The target was a Drosophila RWD domain-containing protein.

Target sequence: MNTSSFEKLASFCKSLRDSELRTVALLGCPMKIRKSRHFFQLEVTIRGHVDTEMPPDSRISCKMVFMCPKFYPRSLPEVHIRSKKNFPDYLEDVIFSEYDRMTHLDRGSQYIIPMVSSALYMIEREEQKRSEHAIGENETRNL

Starting minibinder sequence: MSKKLKKTIKIDAELSTLEELEKLVKESLKKADEGPAVVTFTINKDYKNGRIFLNIVREIFEEE

A model of the two together, with the target as the first chain:
Amino acid sequence: MNTSSFEKLASFCKSLRDSELRTVALLGCPMKIRKSRHFFQLEVTIRGHVDTEMPPDSRISCKMVFMCPKFYPRSLPEVHIRSKKNFPDYLEDVIFSEYDRMTHLDRGSQYIIPMVSSALYMIEREEQKRSEHAIGENETRNL
Amino acid sequence: MSKKLKKTIKIDAELSTLEELEKLVKESLKKADEGPAVVTFTINKDYKNGRIFLNIVREIFEEE
């Protein structure tokens, strides 16, 4: 009875995780998954939309790493941001504030998708601001 | 538990659909639970043409 209940819960959690991985793949971000019996790690490369006018070496990117426990999403993942390139420090604070809010309001739901989507949105918004600033400077210079 | 690498299996695939990706990933995820193994999946989607590049590396170790 108790063993069967744990097996059913574990199977259900795996199903939700696998469904979420499918959805993250639809977002089109590069993904790296490392799995054994003892751990599950997802790394998602977050980078702005490819079709941008920004120089490649000024593009903002990072890798968001989720260390998922056996009973994810019922149990919370560890989330880390690493491999930051041109990534403003305040943006990491904003992303983790958003994570804290989600886990408080929506416990037991799938967290990876909204975290990845939020980070992608924030990076693209930052790049758009920088692009608009560059356009404004060109217009002023031509006057 | 011994960490001596016994065998490495590498699969590279170029896929057209998410369904193909899901099938290969599911099969390999099950294998990660079946022994002293670590499976690493690298998934990239070409935004412009929709092609999906999948690399799977399965590292099999001598017994736990």

All structures, and all gains, losses and neutral effects, were computational estimates rather than measurements.

## Design 1: N44W

In the N44W variant, predicted recognition of the target was about equal to that of the baseline, the best design so far and here the starting sequence. Asn44, on the binder's second strand, had only grazed target Pro30. Tryptophan packed against it, and binder Tyr47 gained a hydrogen bond to the backbone of target Gly28, but these contacts brought no evident benefit. The swap was not kept.

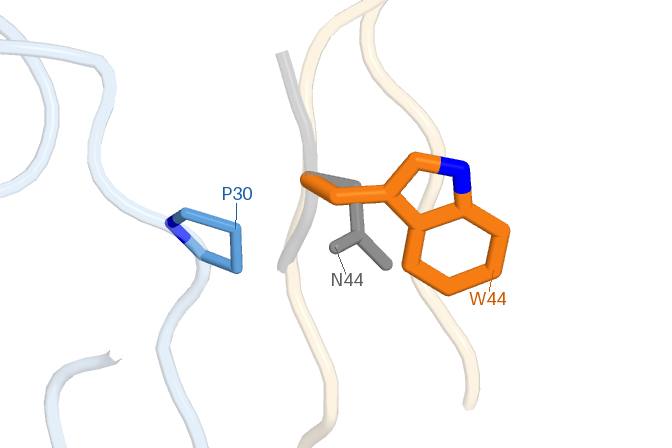
N44W beside target Pro30, with the old side chain gray, the new one orange and the target blue. Throughout, dashed lines are the polar contacts of just the one model drawn; the text follows the consensus of the predictions, so the two can differ.

## Design 2: D33Q and P36Q

Carrying D33Q and P36Q, the binder was predicted to attach far less firmly. Asp33, on its first helix, had formed salt bridges with target Lys14 and Lys35, while loop residue Pro36 brushed target Arg37. The variant could not be placed reliably. Losing the charge may have mattered, although the two swaps were not separated here.

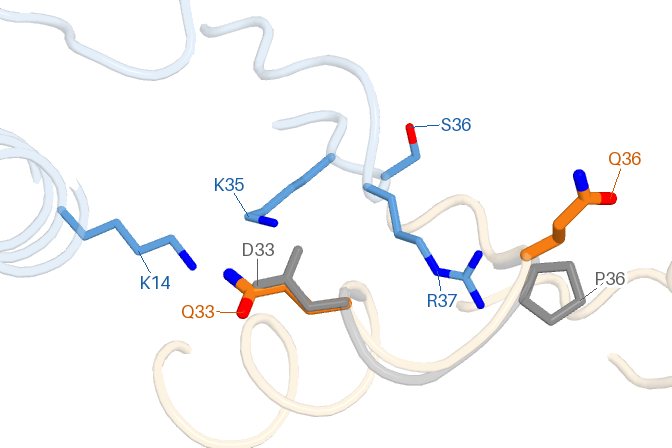
D33Q and P36Q laid onto the earlier pose, with target Lys14, Lys35, Ser36 and Arg37.

## Design 3: E34F and I43T

Following E34F and I43T, the binder was expected to bind much less tightly. Its Glu34 had made no consistent contact, whereas its Ile43 shared a backbone hydrogen bond with target Met31. No dependable model of the complex emerged, so neither swap could be singled out.

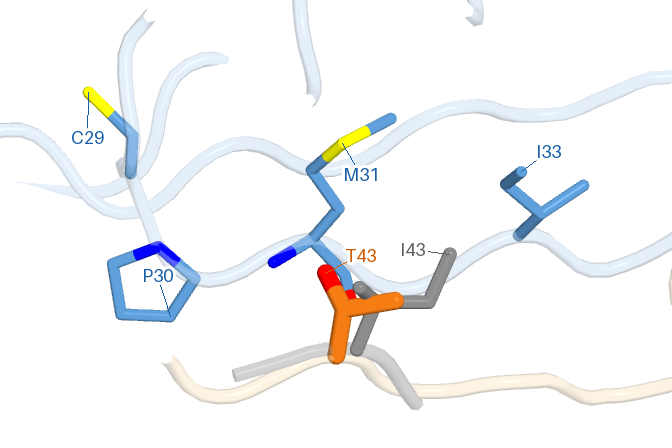
I43T laid onto the earlier pose, with target Cys29, Pro30, Met31 and Ile33.

## Design 4: G35D and V38T

The computed affinity of the G35D and V38T variant decreased. Binder position 35 skimmed target Arg37 both before and after. Binder Val38 had rested against target Phe39, but the more polar threonine made only glancing contacts, suggesting that lost hydrophobic packing contributed.

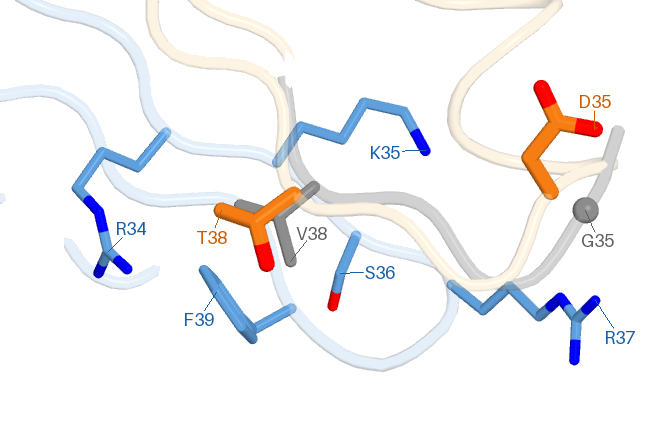
V38T and G35D with target Arg34, Lys35, Ser36, Arg37 and Phe39.

## Design 5: D33M

In the D33M variant, modelled recognition was poorer than in the baseline. The binder adopted a different pose, with methionine lying against target Arg17, Leu21, Lys35 and Phe40. This packing apparently did not make up for the aspartate's salt bridges to target Lys14 and Lys35.

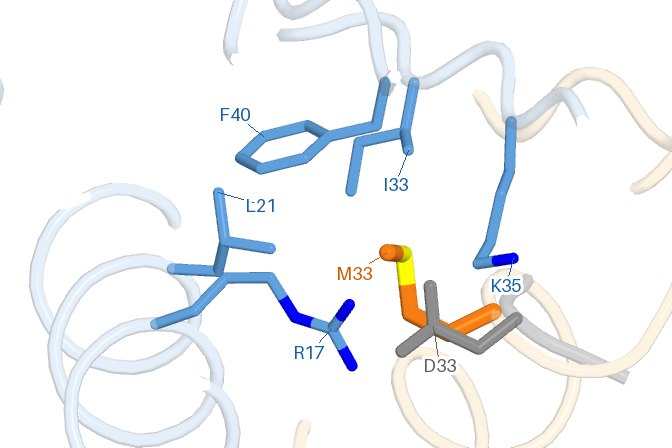
D33M, with the old binder laid onto the new pose, near target Arg17, Leu21, Lys35 and Phe40.

## Design 6: L29F

Carrying L29F, the binder was predicted to attach more firmly. Leu29, on its first helix, had packed only against target Lys35, while phenylalanine also reached target Leu21, Ile33 and Phe40. The larger ring probably covered this largely hydrophobic patch between helix and strands more fully. This design became the baseline.

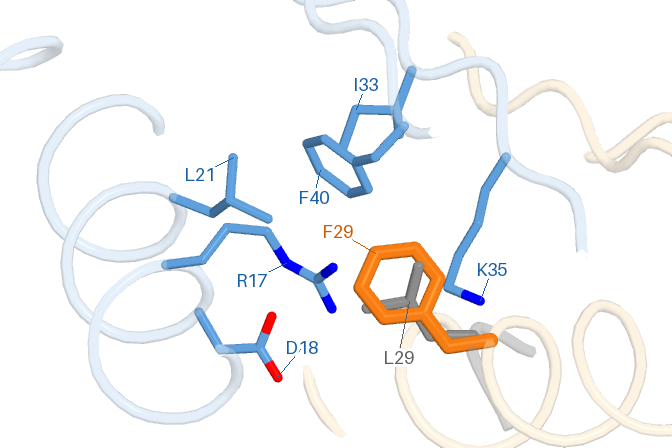
L29F among target Leu21, Ile33, Lys35 and Phe40.

## Design 7: D33Q

Following D33Q alone, the binder was expected to bind far less tightly. The salt bridge to target Lys35 gave way to faint contacts with that lysine and target Arg37. Binder Leu18, Phe29 and Ala32 also lost their packing against target Arg22, Leu21 and Lys35, respectively. Together with D33M, this pointed to a need for negative charge here.

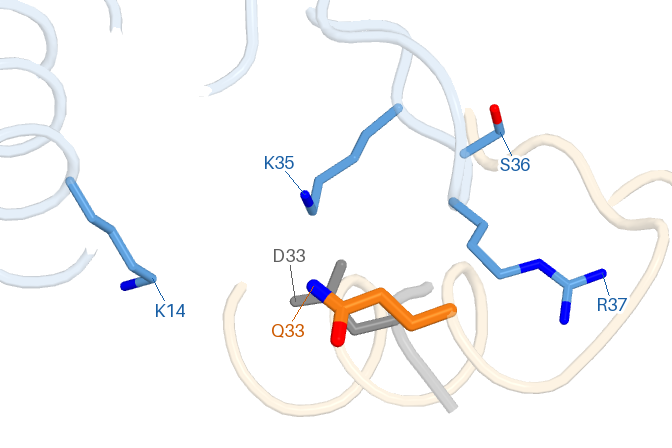
D33Q with target Lys14, Lys35, Ser36 and Arg37.

## Design 8: A37Y

The A37Y variant's computed affinity was roughly maintained. Like the alanine, tyrosine at this strand position scarcely met the target. Elsewhere, binder Glu59 and Glu63 gained salt bridges with target Arg34 and Arg37. Binder Val38 replaced Thr40 against target Arg34, and binder Ala32 lost its packing against target Lys35. These shifts may have cancelled out, and the baseline stood.

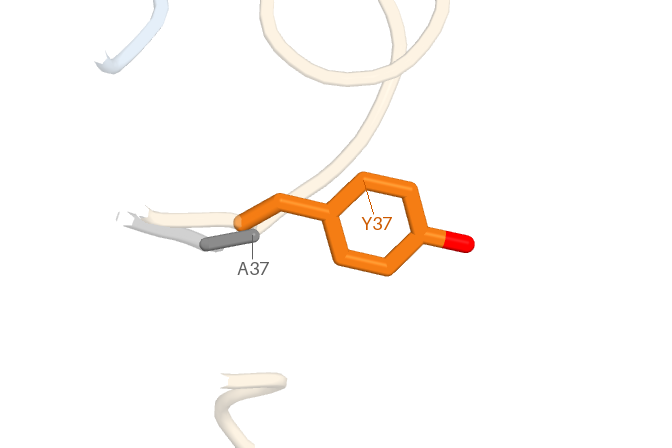
A37Y, with no target residue near enough to be drawn.

## Design 9: E22F

In the E22F variant, predicted recognition improved over the baseline. Glu22, on the binder's first helix, had packed against target Arg22 and formed a salt bridge with it. Phenylalanine kept the packing and added target Leu21 and Ala25, so covering this nonpolar stretch of helix seemed worth more than the charge pair. The swap was carried forward with L29F.

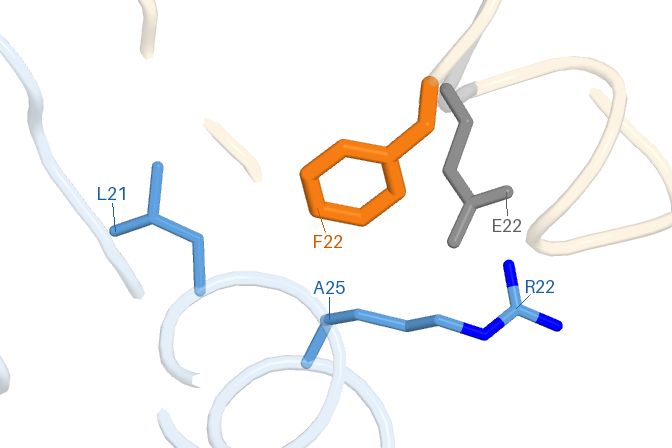
E22F with target Leu21, Arg22 and Ala25.

## Design 10: A32G

Carrying A32G, the binder was predicted to attach much less firmly. Its Ala32 had sat against target Lys35, whereas glycine only brushed target Ser36 and Arg37. Removing the methyl group probably cost that packing, and glycine's flexibility may also have loosened the binder's helix.

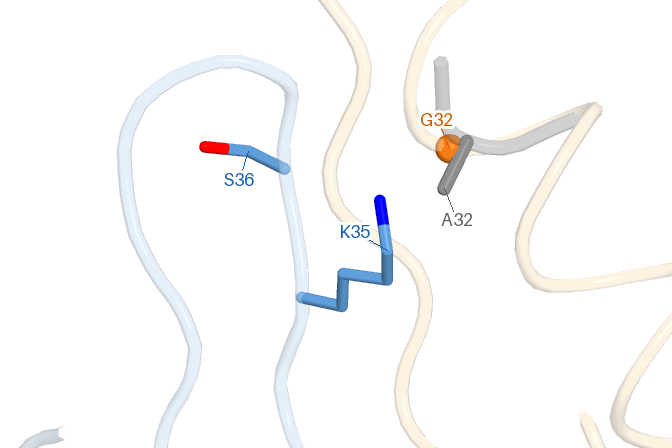
A32G with target Lys35 and Ser36.

## Design 11: V38I and I43F

Following V38I and I43F, the binder was expected to bind less tightly. Its Ile38 still lay against target Phe39. Binder Phe43 kept the backbone hydrogen bond to target Met31 and added packing with that residue and target Ala25, while binder Asn44 settled against target Pro30. The contacts did not explain the decline.

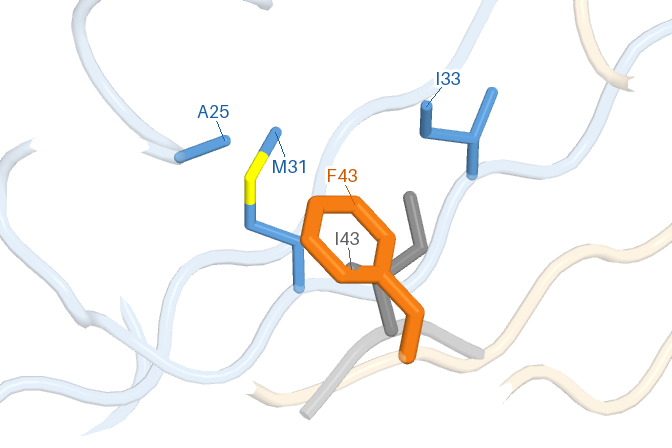
I43F with target Ala25, Met31 and Ile33.

## Design 12: D33Q and T42E

The computed affinity of the D33Q and T42E variant decreased. Binder position 33 exchanged its salt bridge with target Lys35 for a hydrogen bond from its backbone to target Arg37. Binder Glu42 packed against target Lys32, which threonine had only grazed. Given the result for D33Q alone, the missing salt bridge was the likelier cause.

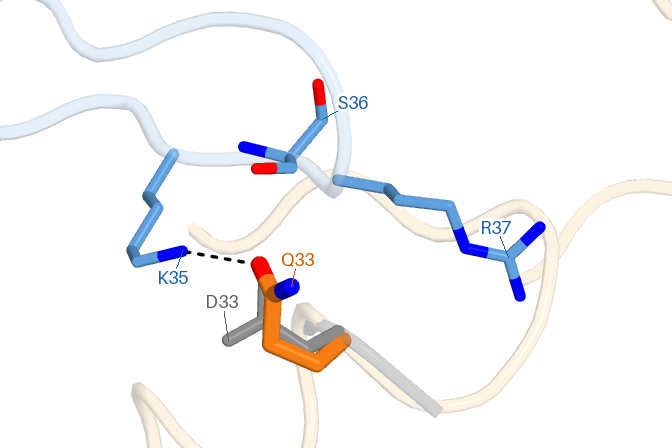
D33Q with target Lys35, Ser36 and Arg37.

## Design 13: K45F and Y47K

In the K45F and Y47K variant, modelled recognition improved over the baseline. Binder Lys45 had hardly reached target Ala25, and binder Tyr47 had no stable contact. The new phenylalanine lay across target Ala25, Gly28, Cys29 and Pro30, while the new lysine met target Gly28 and hydrogen-bonded to the backbone of target Leu27. Either swap could have helped by engaging this target loop, and both entered the baseline.

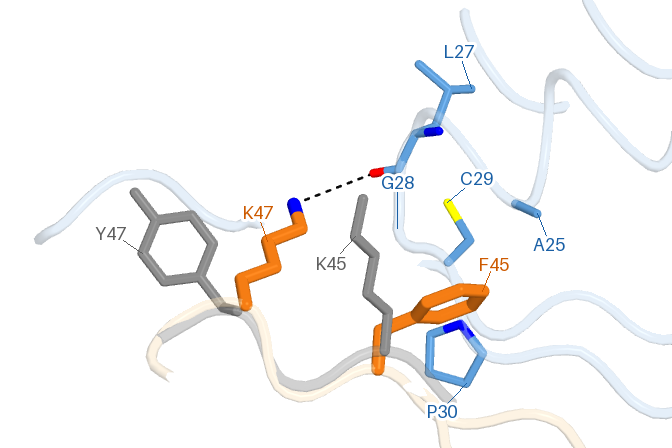
K45F and Y47K with target Ala25, Leu27, Gly28, Cys29 and Pro30.

## Design 14: F41V and I43F

Carrying F41V and I43F, the binder was predicted to attach with about equal firmness. Both strand positions kept their backbone hydrogen bonds, but Val41 lost the packing against target Ile33, while Phe43 added target Ala25. Binder Asn44 took over from Phe45 against target Pro30. One ring may have compensated for the other, and the pair was not retained.

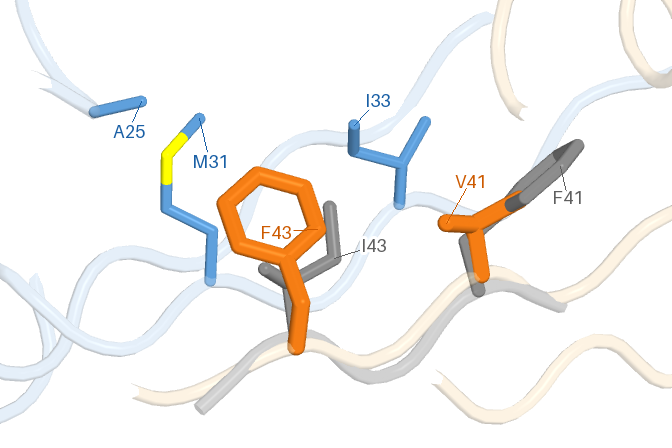
I43F and F41V with target Ala25, Met31 and Ile33.

## Design 15: F29E

Following F29E, the binder was expected to bind about as tightly as the baseline. Glutamate stayed against target Lys35 but traded the ring's contacts with target Leu21, Ile33 and Phe40 for salt bridges to target Lys14 and Arg17. These apparently offset the lost packing, the nearby like charge of target Asp18, and a lost backbone hydrogen bond between binder Ala32 and target Arg37. The baseline kept Phe29.

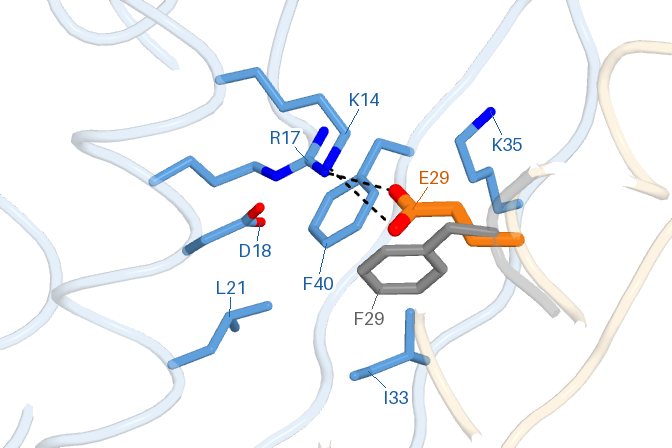
F29E with target Lys14, Arg17, Asp18, Leu21, Ile33, Lys35 and Phe40.

## Design 16: K26E

The K26E variant's computed affinity was essentially maintained. Lys26, on the binder's first helix, had packed against target Asp18 and formed a salt bridge with it. Glutamate placed a like charge near that aspartate but paired with target Arg22, so either charge seemed able to find a partner. The lysine stayed.

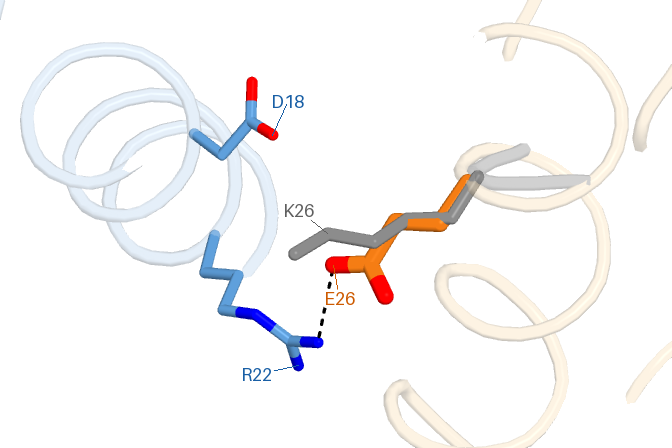
K26E with target Asp18 and Arg22.

## Design 17: F41D

In the F41D variant, predicted recognition was far poorer than in the baseline. Aspartate preserved the backbone hydrogen bond with target Ile33 but not the packing. Binder Leu18 also lost its packing against target Ala25, and binder Ala32 its backbone bond to target Arg37. Since valine had been tolerated here, albeit alongside I43F, the penalty plausibly came from placing a charge beside a hydrophobic side chain.

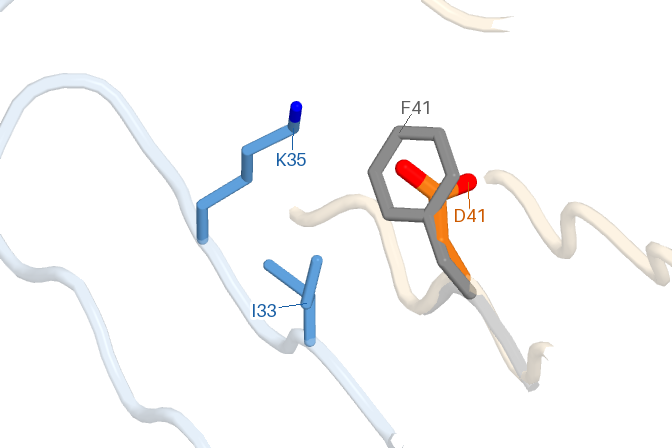
F41D with target Ile33 and Lys35.

## The final design and the target's preferences

Design 13, combining E22F, L29F, K45F and Y47K, was the best overall. Its interface was modelled with confidence, and its predicted binding was far better than that of the starting design.

Final sequence: MSKKLKKTIKIDAELSTLEELFKLVKESFKKADEGPAVVTFTINFDKKNGRIFLNIVREIFEEE

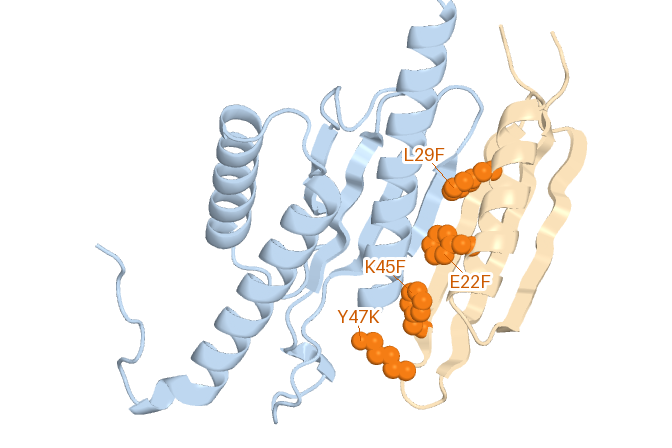
The whole final complex, with the target pale blue, the binder pale orange and the side chains that differ from the start as orange spheres.

The predictions favored a binder strand that paired, through the backbones of Val39, Phe41 and Ile43, with target Lys35, Ile33 and Met31. Nonpolar side chains suited binder positions 38 and 41, and Phe45 with Lys47 extended the interface over the target loop around Gly28. On the binder's helix, the preferred residues were phenylalanine at 22, alanine at 32 and aspartate at 33, the last two engaging target Lys35. Binder position 29 accepted either phenylalanine or glutamate, and position 26 either charge.

The predictions disfavored a neutral residue at binder position 33, glycine at 32 and aspartate at 41. Extra bulk at 37 or 44 offered no computed gain.